# Antibody Fv designs against Aspergillus terreus profilin

Target, profilin from Aspergillus terreus: MGAHSAVWQAAIASHDLSGVEASSAGFTLSPQELSGIAAVYQDPTSGFTNGLTIGGEKFVAIKADDRSIYGKKGKEGIVVVKAKSCVMIAHHGESVQTTNAATVVENLVDYINKYS

Starting Fv: VH: QVQLVQSGAEVKKPGASVKVSCKASGYTITQYPLSWVRQAPGQGLEWMGWINPSEDVENYAQKLQGRVTMTTDTSTSTAYMELRSLRSDDTAVYYCARGMEGSYLTLDLWGRGTLVTVSS VL: DIQMTQSPSSVSASVGDRVTITCRASQGIKKYLAWYQQKPGKAPKLLIYAASSLQSGVPSRFSGSGSGTDFTLTISSLQPEDFATYYCQQNYTLPLTFGGGTKVEIK

A model of the two together, with the target as the first chain:
Amino acid sequence: MGAHSAVWQAAIASHDLSGVEASSAGFTLSPQELSGIAAVYQDPTSGFTNGLTIGGEKFVAIKADDRSIYGKKGKEGIVVVKAKSCVMIAHHGESVQTTNAATVVENLVDYINKYS
Amino acid sequence: QVQLVQSGAEVKKPGASVKVSCKASGYTITQYPLSWVRQAPGQGLEWMGWINPSEDVENYAQKLQGRVTMTTDTSTSTAYMELRSLRSDDTAVYYCARGMEGSYLTLDLWGRGTLVTVSS
Amino acid sequence: DIQMTQSPSSVSASVGDRVTITCRASQGIKKYLAWYQQKPGKAPKLLIYAASSLQSGVPSRFSGSGSGTDFTLTISSLQPEDFATYYCQQNYTLPLTFGGGTKVEIK
Repeated sequence: MGAHSAVWQAAIASHDLSGVEASSAGFTLSPQELSGIAAVYQDPTSGFTNGLTIGGEKFVAIKADDRSIYGKKGKEGIVVVKAKSCVMIAHHGESVQTTNAATVVENLVDYINKYS
Repeated sequence: QVQLVQSGAEVKKPGASVKVSCKASGYTITQYPLSWVRQAPGQGLEWMGWINPSEDVENYAQKLQGRVTMTTDTSTSTAYMELRSLRSDDTAVYYCARGMEGSYLTLDLWGRGTLVTVSS
Repeated sequence: DIQMTQSPSSVSASVGDRVTITCRASQGIKKYLAWYQQKPGKAPKLLIYAASSLQSGVPSRFSGSGSGTDFTLTISSLQPEDFATYYCQQNYTLPLTFGGGTKVEIK
């Protein structure tokens, strides 16, 4: 799974966000939640105005572009990064800074892209 | 009738802090996110950060990270921006600006601005 | 970060002239561009959102066009009260970024 020790839960979705390929125990992503992620990639402004739901909880975007979506719910956060072959999705708890979680996931995606 | 009322001008020395207030009148501060934007004399507009008080989320411009705090007081419908460790290049007019309904990153209502002058 | 390049930096024009201001984004921002007017000593005022939508209360002589990376603000018949500095702003993602401004001076 490649989850960093500071990152609480993680999942790998197919590149087209049609399904979950792997996930941490108890970290469940519904088809509607995957569609919500796809919608933010299509239109980042929806992430800032409407937010997105991941693992049953709403997060408001603080960054959204064609590769990366970072979101927050109070001190908790999510990091979603699109690799060439998959989409990496991470949730971190209150003891982790979203910036630090993002660095870990971005580096992992860079590694995946280099060897894919 | 709907307006953002900002606190008055401030003169500060380098190393000090400033806290600018922005009171929502005619609407409730938590209904929409709020941006802070500053403008140095004779210069353009610079976004400082954003707070979404209904979702308890904030995001600051990276170059200000660690020096700025944005908060709201729901009971008084007032937002605050505090900038610490002031430098002379922080001299600017500081605006609060409200996110538009349905398009939160569009700024449809602006305060009049608060001049902060940093000089020794 | 998305850089917004605005031109010209200033223009001198007469009342009744057509004025065109351009704004270019460093990457595609679809239609997520706003135009603001700022008069000396005053706060910016929203004129146009979503590239071409006129904010309530803004005169119809103001219009916006464009999509992707290239955007235009047009004042069809310049009025004395249009003396101001105009800014574009991408509102596609954070951080919000503004163009450098175009000062419109009335001859």

All structures and binding outcomes described here were predicted by computation, and none was measured in an experiment.

## CDR-H2 and the CDR3 loops

The first design carried H:V57L in CDR-H2 and was predicted to bind far worse than the starting Fv. (H: and L: mark the binder's heavy and light chains, target residues have no prefix, and numbering is sequential along each chain.) The valine had rested against K72, whereas the leucine variant could not be placed reliably, perhaps because the longer side chain did not fit. The starting Fv remained the template, the best design so far and the base for further edits.

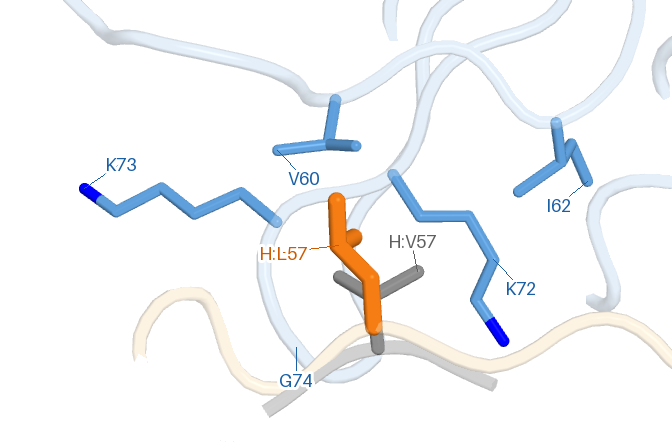
H:V57L near V60, I62 and K72, with the old side chain in gray, the new one in orange and target residues in blue. In every panel, a dashed line is a polar contact in that particular model; the description keeps to bonds found in a majority of the models.

The next design combined H:Y104N in CDR-H3 with L:N91G and L:T93N in CDR-L3, and came out ahead in the prediction. H:N104 still lay against T49, though this model lacked the tyrosine's backbone hydrogen bond to it. Position L:91 only grazed T45 before and after. L:N93 kept the threonine's contact with F48 and its hydrogen bond to the A64 backbone, and also reached P44. That added packing may have helped, but no edit was tested separately. All three entered the template.

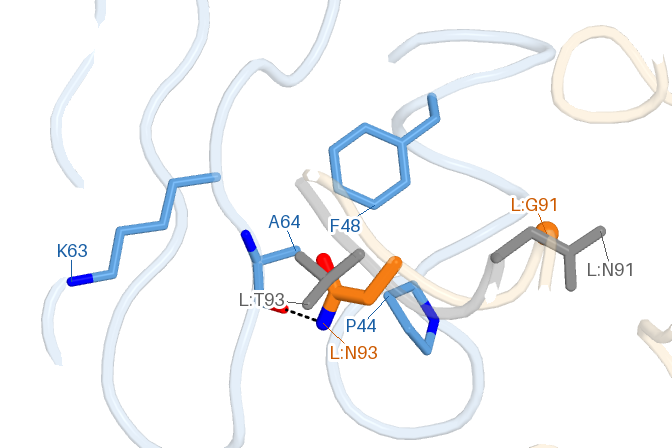
L:T93N and L:N91G with P44, F48, K63 and A64.

The calculation strongly disfavored L:N93Q. Glutamine stayed on F48 but lost both P44 and the hydrogen bond to A64. It carries the same amide as asparagine one carbon farther out, so reach probably mattered here.

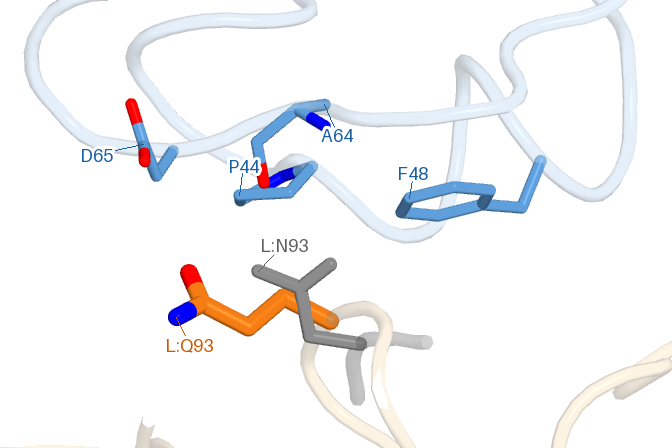
L:N93Q beside P44, F48, A64 and D65.

Next door in CDR-L3, L:Y92V was predicted to be very damaging. The tyrosine had packed against P44, and with valine no dependable binding mode emerged. Aromatic rings sit well on proline, and a short, branched side chain may have been unable to cover it.

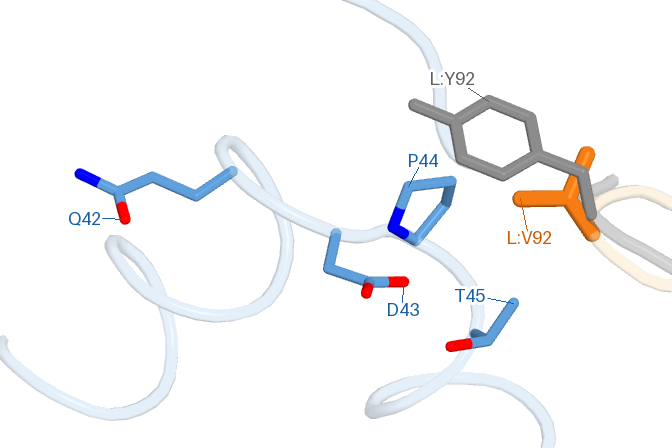
L:Y92V with the target stretch from Q42 to T45.

With H:L105F in CDR-H3, the design came out behind in the prediction. Both leucine and phenylalanine packed against F48, so the contacts did not explain the difference.

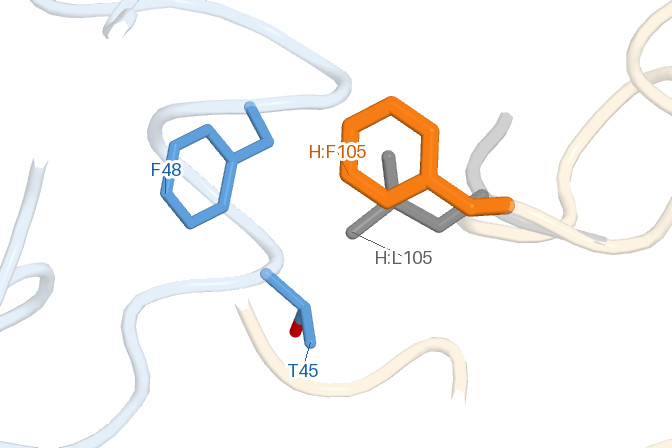
H:L105F next to T45 and F48.

L:L94R, in CDR-L3, was predicted to bind much worse. Leucine had spanned the hydrophobic pair F48 and I62. Arginine kept F48 and hydrogen-bonded to the A61 backbone, but let go of I62. The new bond probably could not repay the cost of placing a charge on a nonpolar patch.

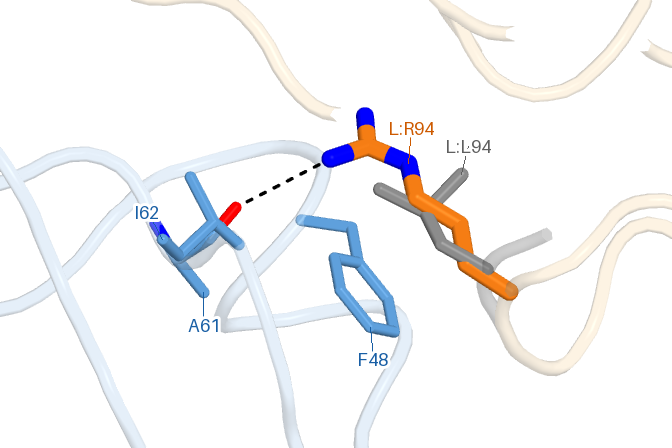
L:L94R among F48, A61 and I62.

## CDR-L1 and its neighbors along Q42 to T49

A design joining H:N104R, L:Y32D and L:L94T was heavily disfavored by the calculation. It gave no trustworthy complex. In the template, H:N104 touched T49, L:L94 covered F48 and I62, and L:Y32 of CDR-L1 both packed against and hydrogen-bonded to D43 and T45. An aspartate facing D43 could have been repelled, although any of the edits might have contributed.

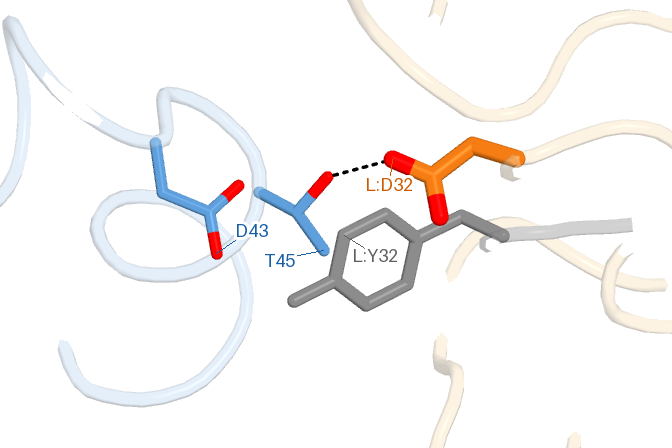
L:Y32D with D43 and T45.

Together, L:K30N, L:Y92F and L:L94I came out far behind in the prediction. The model could not settle on a binding position. In CDR-L1, L:K30 had formed a salt bridge with D43 and a hydrogen bond to the Q42 backbone, and a neutral asparagine could not supply that charge pairing. The other edits were milder changes to the side chains on P44 and on F48 and I62, but their share of the loss was unknown.

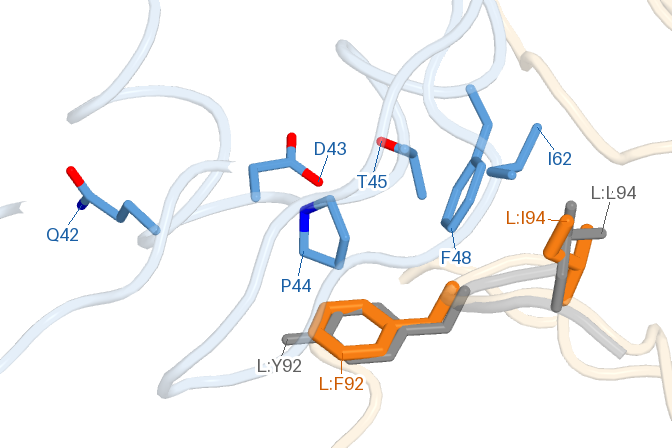
L:Y92F and L:L94I near P44, F48 and I62.

## CDR-H2 and the target's strands

H:N59R in CDR-H2 was predicted to be tolerated, with no clear gain or loss. Like asparagine, arginine lay against I62 and hydrogen-bonded to its backbone, which suggested that either polar side chain could do the job. The template kept asparagine.

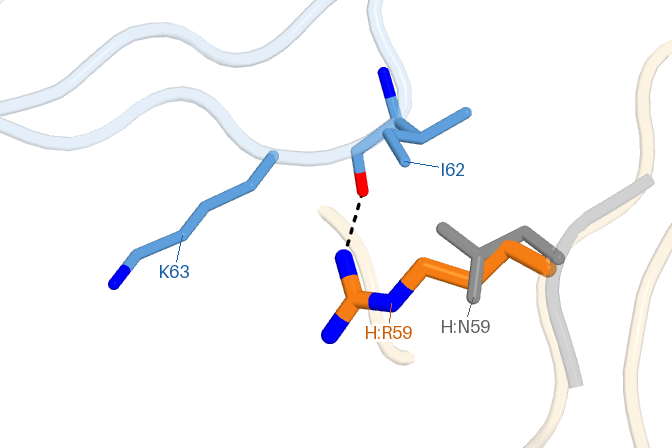
H:N59R beside I62 and K63.

Combining H:D56E and H:V57I with L:L94R gave a design predicted to bind far worse. Its placement was too uncertain for contacts to be read. Previously, H:D56 had just brushed G74 and H:V57 had leaned on K72. Since L:L94R had been very damaging alone, the result said little about the heavy-chain edits.

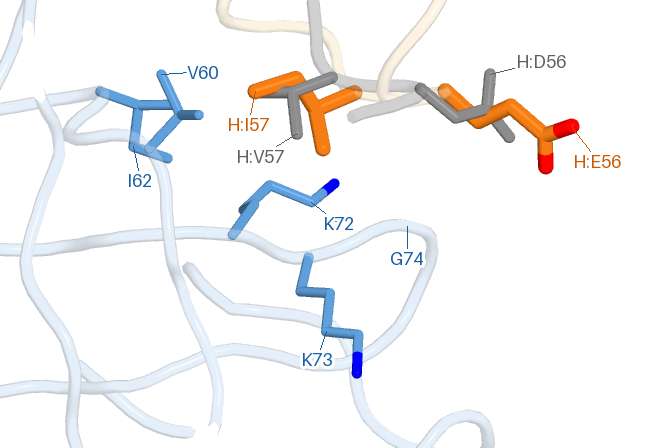
H:V57I and H:D56E near V60, K72, K73 and G74.

The edits H:E55G, L:Y32F and L:G91L were jointly predicted to be highly damaging. No reliable arrangement of the complex was found. Glycine removed the CDR-H2 side chain that lay on V60, phenylalanine lacked the hydroxyl available for bonding to D43 and T45, and leucine added bulk near T45. These plausible costs could not be separated.

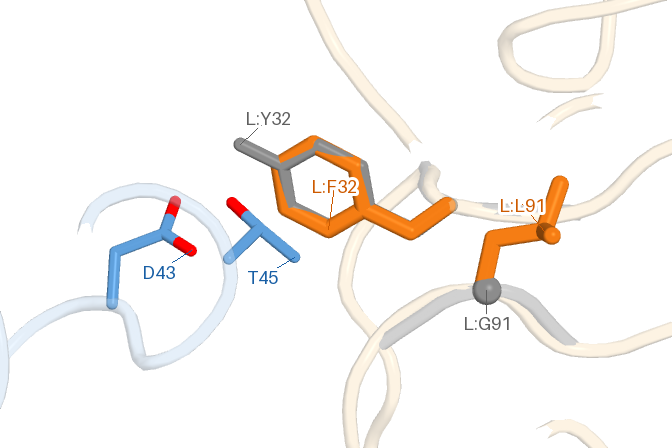
L:Y32F and L:G91L with D43 and T45.

H:E55F, made alone, was favored by the calculation. The glutamate had formed a salt bridge with K58 in the starting Fv, but in the template it only packed on V60 and shared a backbone-to-backbone hydrogen bond with G74. Phenylalanine preserved those contacts and extended the packing to K58 and F59. Nearby, H:D56 settled against G74 and H:V57 gained contact with V60. This strand surface seemed to suit a broad nonpolar ring, which can also lie along the hydrocarbon part of a lysine. The edit was carried into the template.

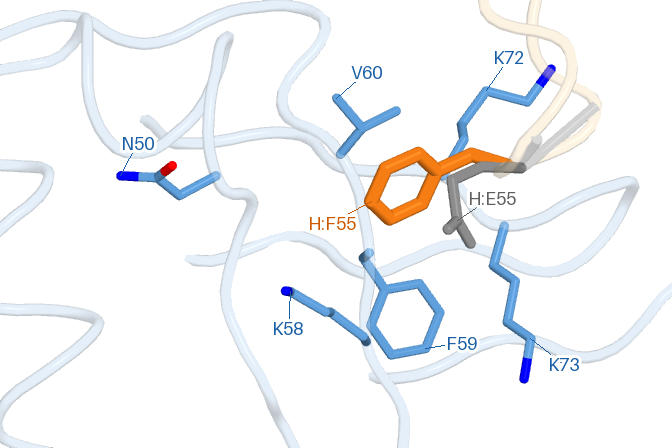
H:E55F with K58, F59, V60 and neighboring target residues.

## CDR-H3 and the helical surface around F48

H:G102A in CDR-H3 left predicted binding essentially unchanged. Both residues made only glancing contact with T49, so the added methyl group apparently had little to engage. Glycine stayed.

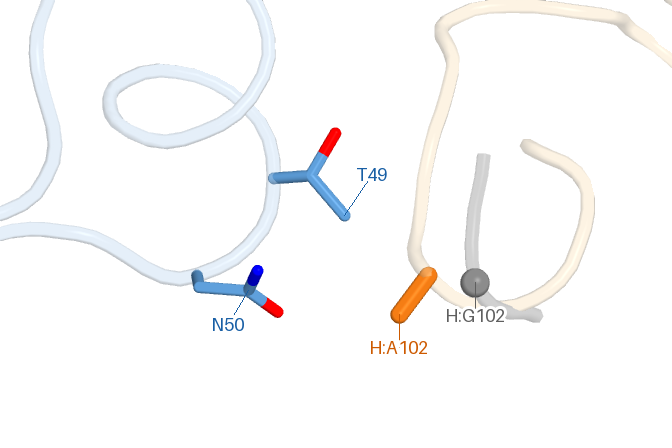
H:G102A near T49 and N50.

The H:L105D design fell far behind in the prediction. Aspartate touched T45 instead of F48, and the adjacent H:N104 lost the packing and backbone hydrogen bond it made with T49 in the current template. H:N59 gained a hydrogen bond to the I62 backbone and L:L94 regained packing on I62, but these did not compensate. A small, charged group was probably a poor partner for the F48 ring.

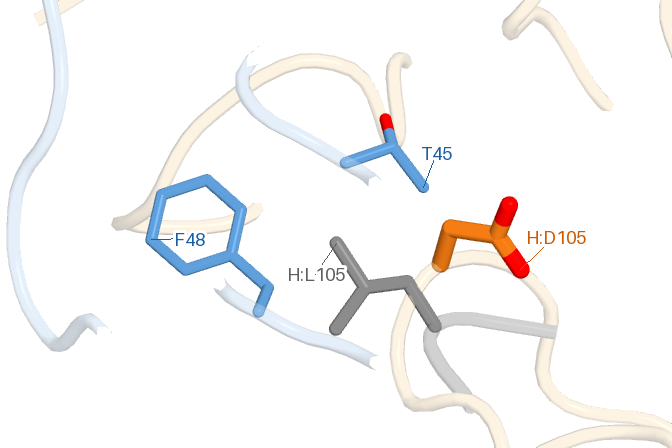
H:L105D next to T45 and F48.

## The light-chain loops

In CDR-L1, L:Y32W came out about level with the template in the prediction. Tryptophan kept the packing on D43 and T45 and the hydrogen bond to D43, but not the one to T45. That bond therefore seemed dispensable with this larger ring in place. The edit was not adopted.

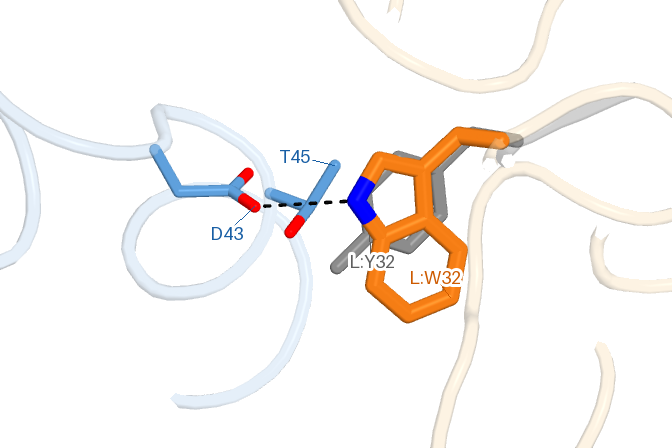
L:Y32W beside D43 and T45.

The calculation strongly disfavored the CDR-L3 combination of L:G91D, L:Y92K and L:N93Y. L:D91 still only skimmed T45, and L:K92 still met P44. L:Y93 lay against P44, A64 and D65, but gave up F48 and the hydrogen bond to the A64 backbone. Elsewhere, H:N59 and L:L94 gained contacts with I62, while H:V57 lost K73. The missing A64 bond echoed L:N93Q, though the accompanying edits left the cause open.

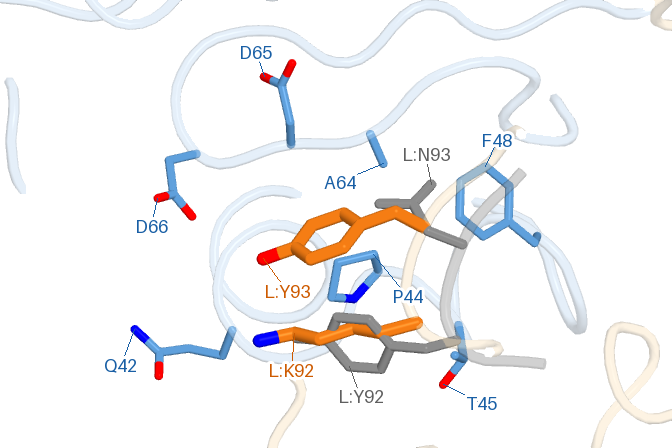
L:N93Y and L:Y92K near P44, F48, A64 and D65.

A design with L:G91K, L:N93D and L:L94A was predicted to bind much worse. It yielded no credible bound structure. Lysine brought bulk and charge near T45, aspartate lacked the amide donor that had probably bonded to A64, and alanine shortened a side chain that had reached F48. None could be singled out.

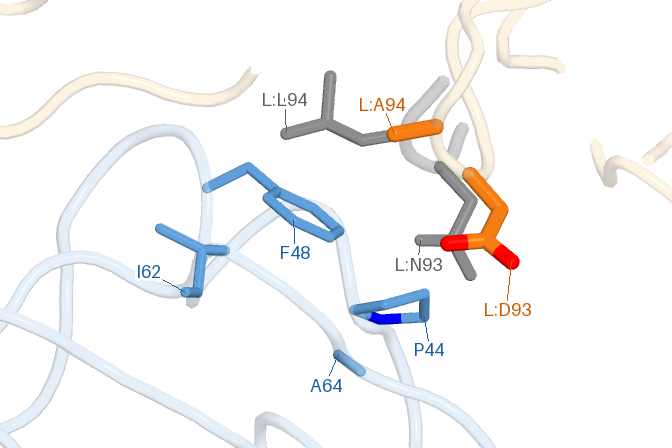
L:N93D and L:L94A with P44, F48, I62 and A64.

## The whole interface

The best design overall carried H:E55F, H:Y104N, L:N91G and L:T93N. It was predicted to bind far better than the starting Fv, and its interface was modelled with moderate confidence.

Final Fv: VH: QVQLVQSGAEVKKPGASVKVSCKASGYTITQYPLSWVRQAPGQGLEWMGWINPSFDVENYAQKLQGRVTMTTDTSTSTAYMELRSLRSDDTAVYYCARGMEGSNLTLDLWGRGTLVTVSS VL: DIQMTQSPSSVSASVGDRVTITCRASQGIKKYLAWYQQKPGKAPKLLIYAASSLQSGVPSRFSGSGSGTDFTLTISSLQPEDFATYYCQQGYNLPLTFGGGTKVEIK

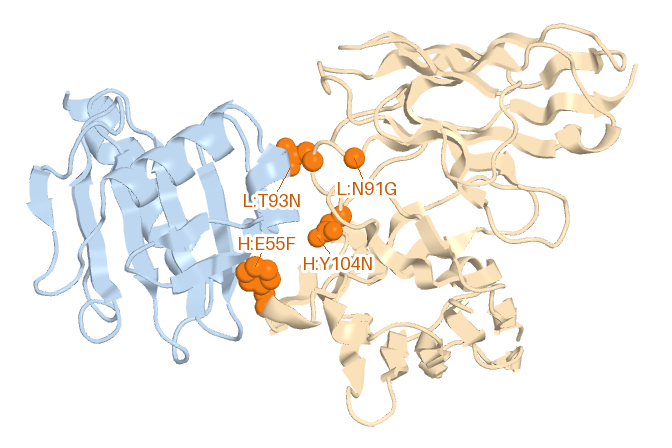
The final complex, with profilin in pale blue, the Fv in pale orange and side chains that differ from the start as orange spheres.

On the target's strands, the predictions favored nonpolar cover for K58 to V60, with phenylalanine at H:55 alongside H:W50, which was never varied. They preferred compact valine to leucine at H:57, and accepted asparagine or arginine at H:59 against I62.

Around F48, they favored leucines at H:105 and L:94, plus asparagine at L:93, whose short amide could also bond to the A64 backbone. Along Q42 to T45, they preferred tyrosine to valine at L:92 and accepted tyrosine or tryptophan, both hydrogen-bonding aromatics, at L:32. Support for L:K30 opposite D43, and for L:G91 and H:N104, came only from combined edits.

The changes to avoid, as far as the predictions showed, were charged side chains against F48, a bulkier ring at H:105, a short branched residue over P44, and even a one-carbon extension at H:57 or L:93.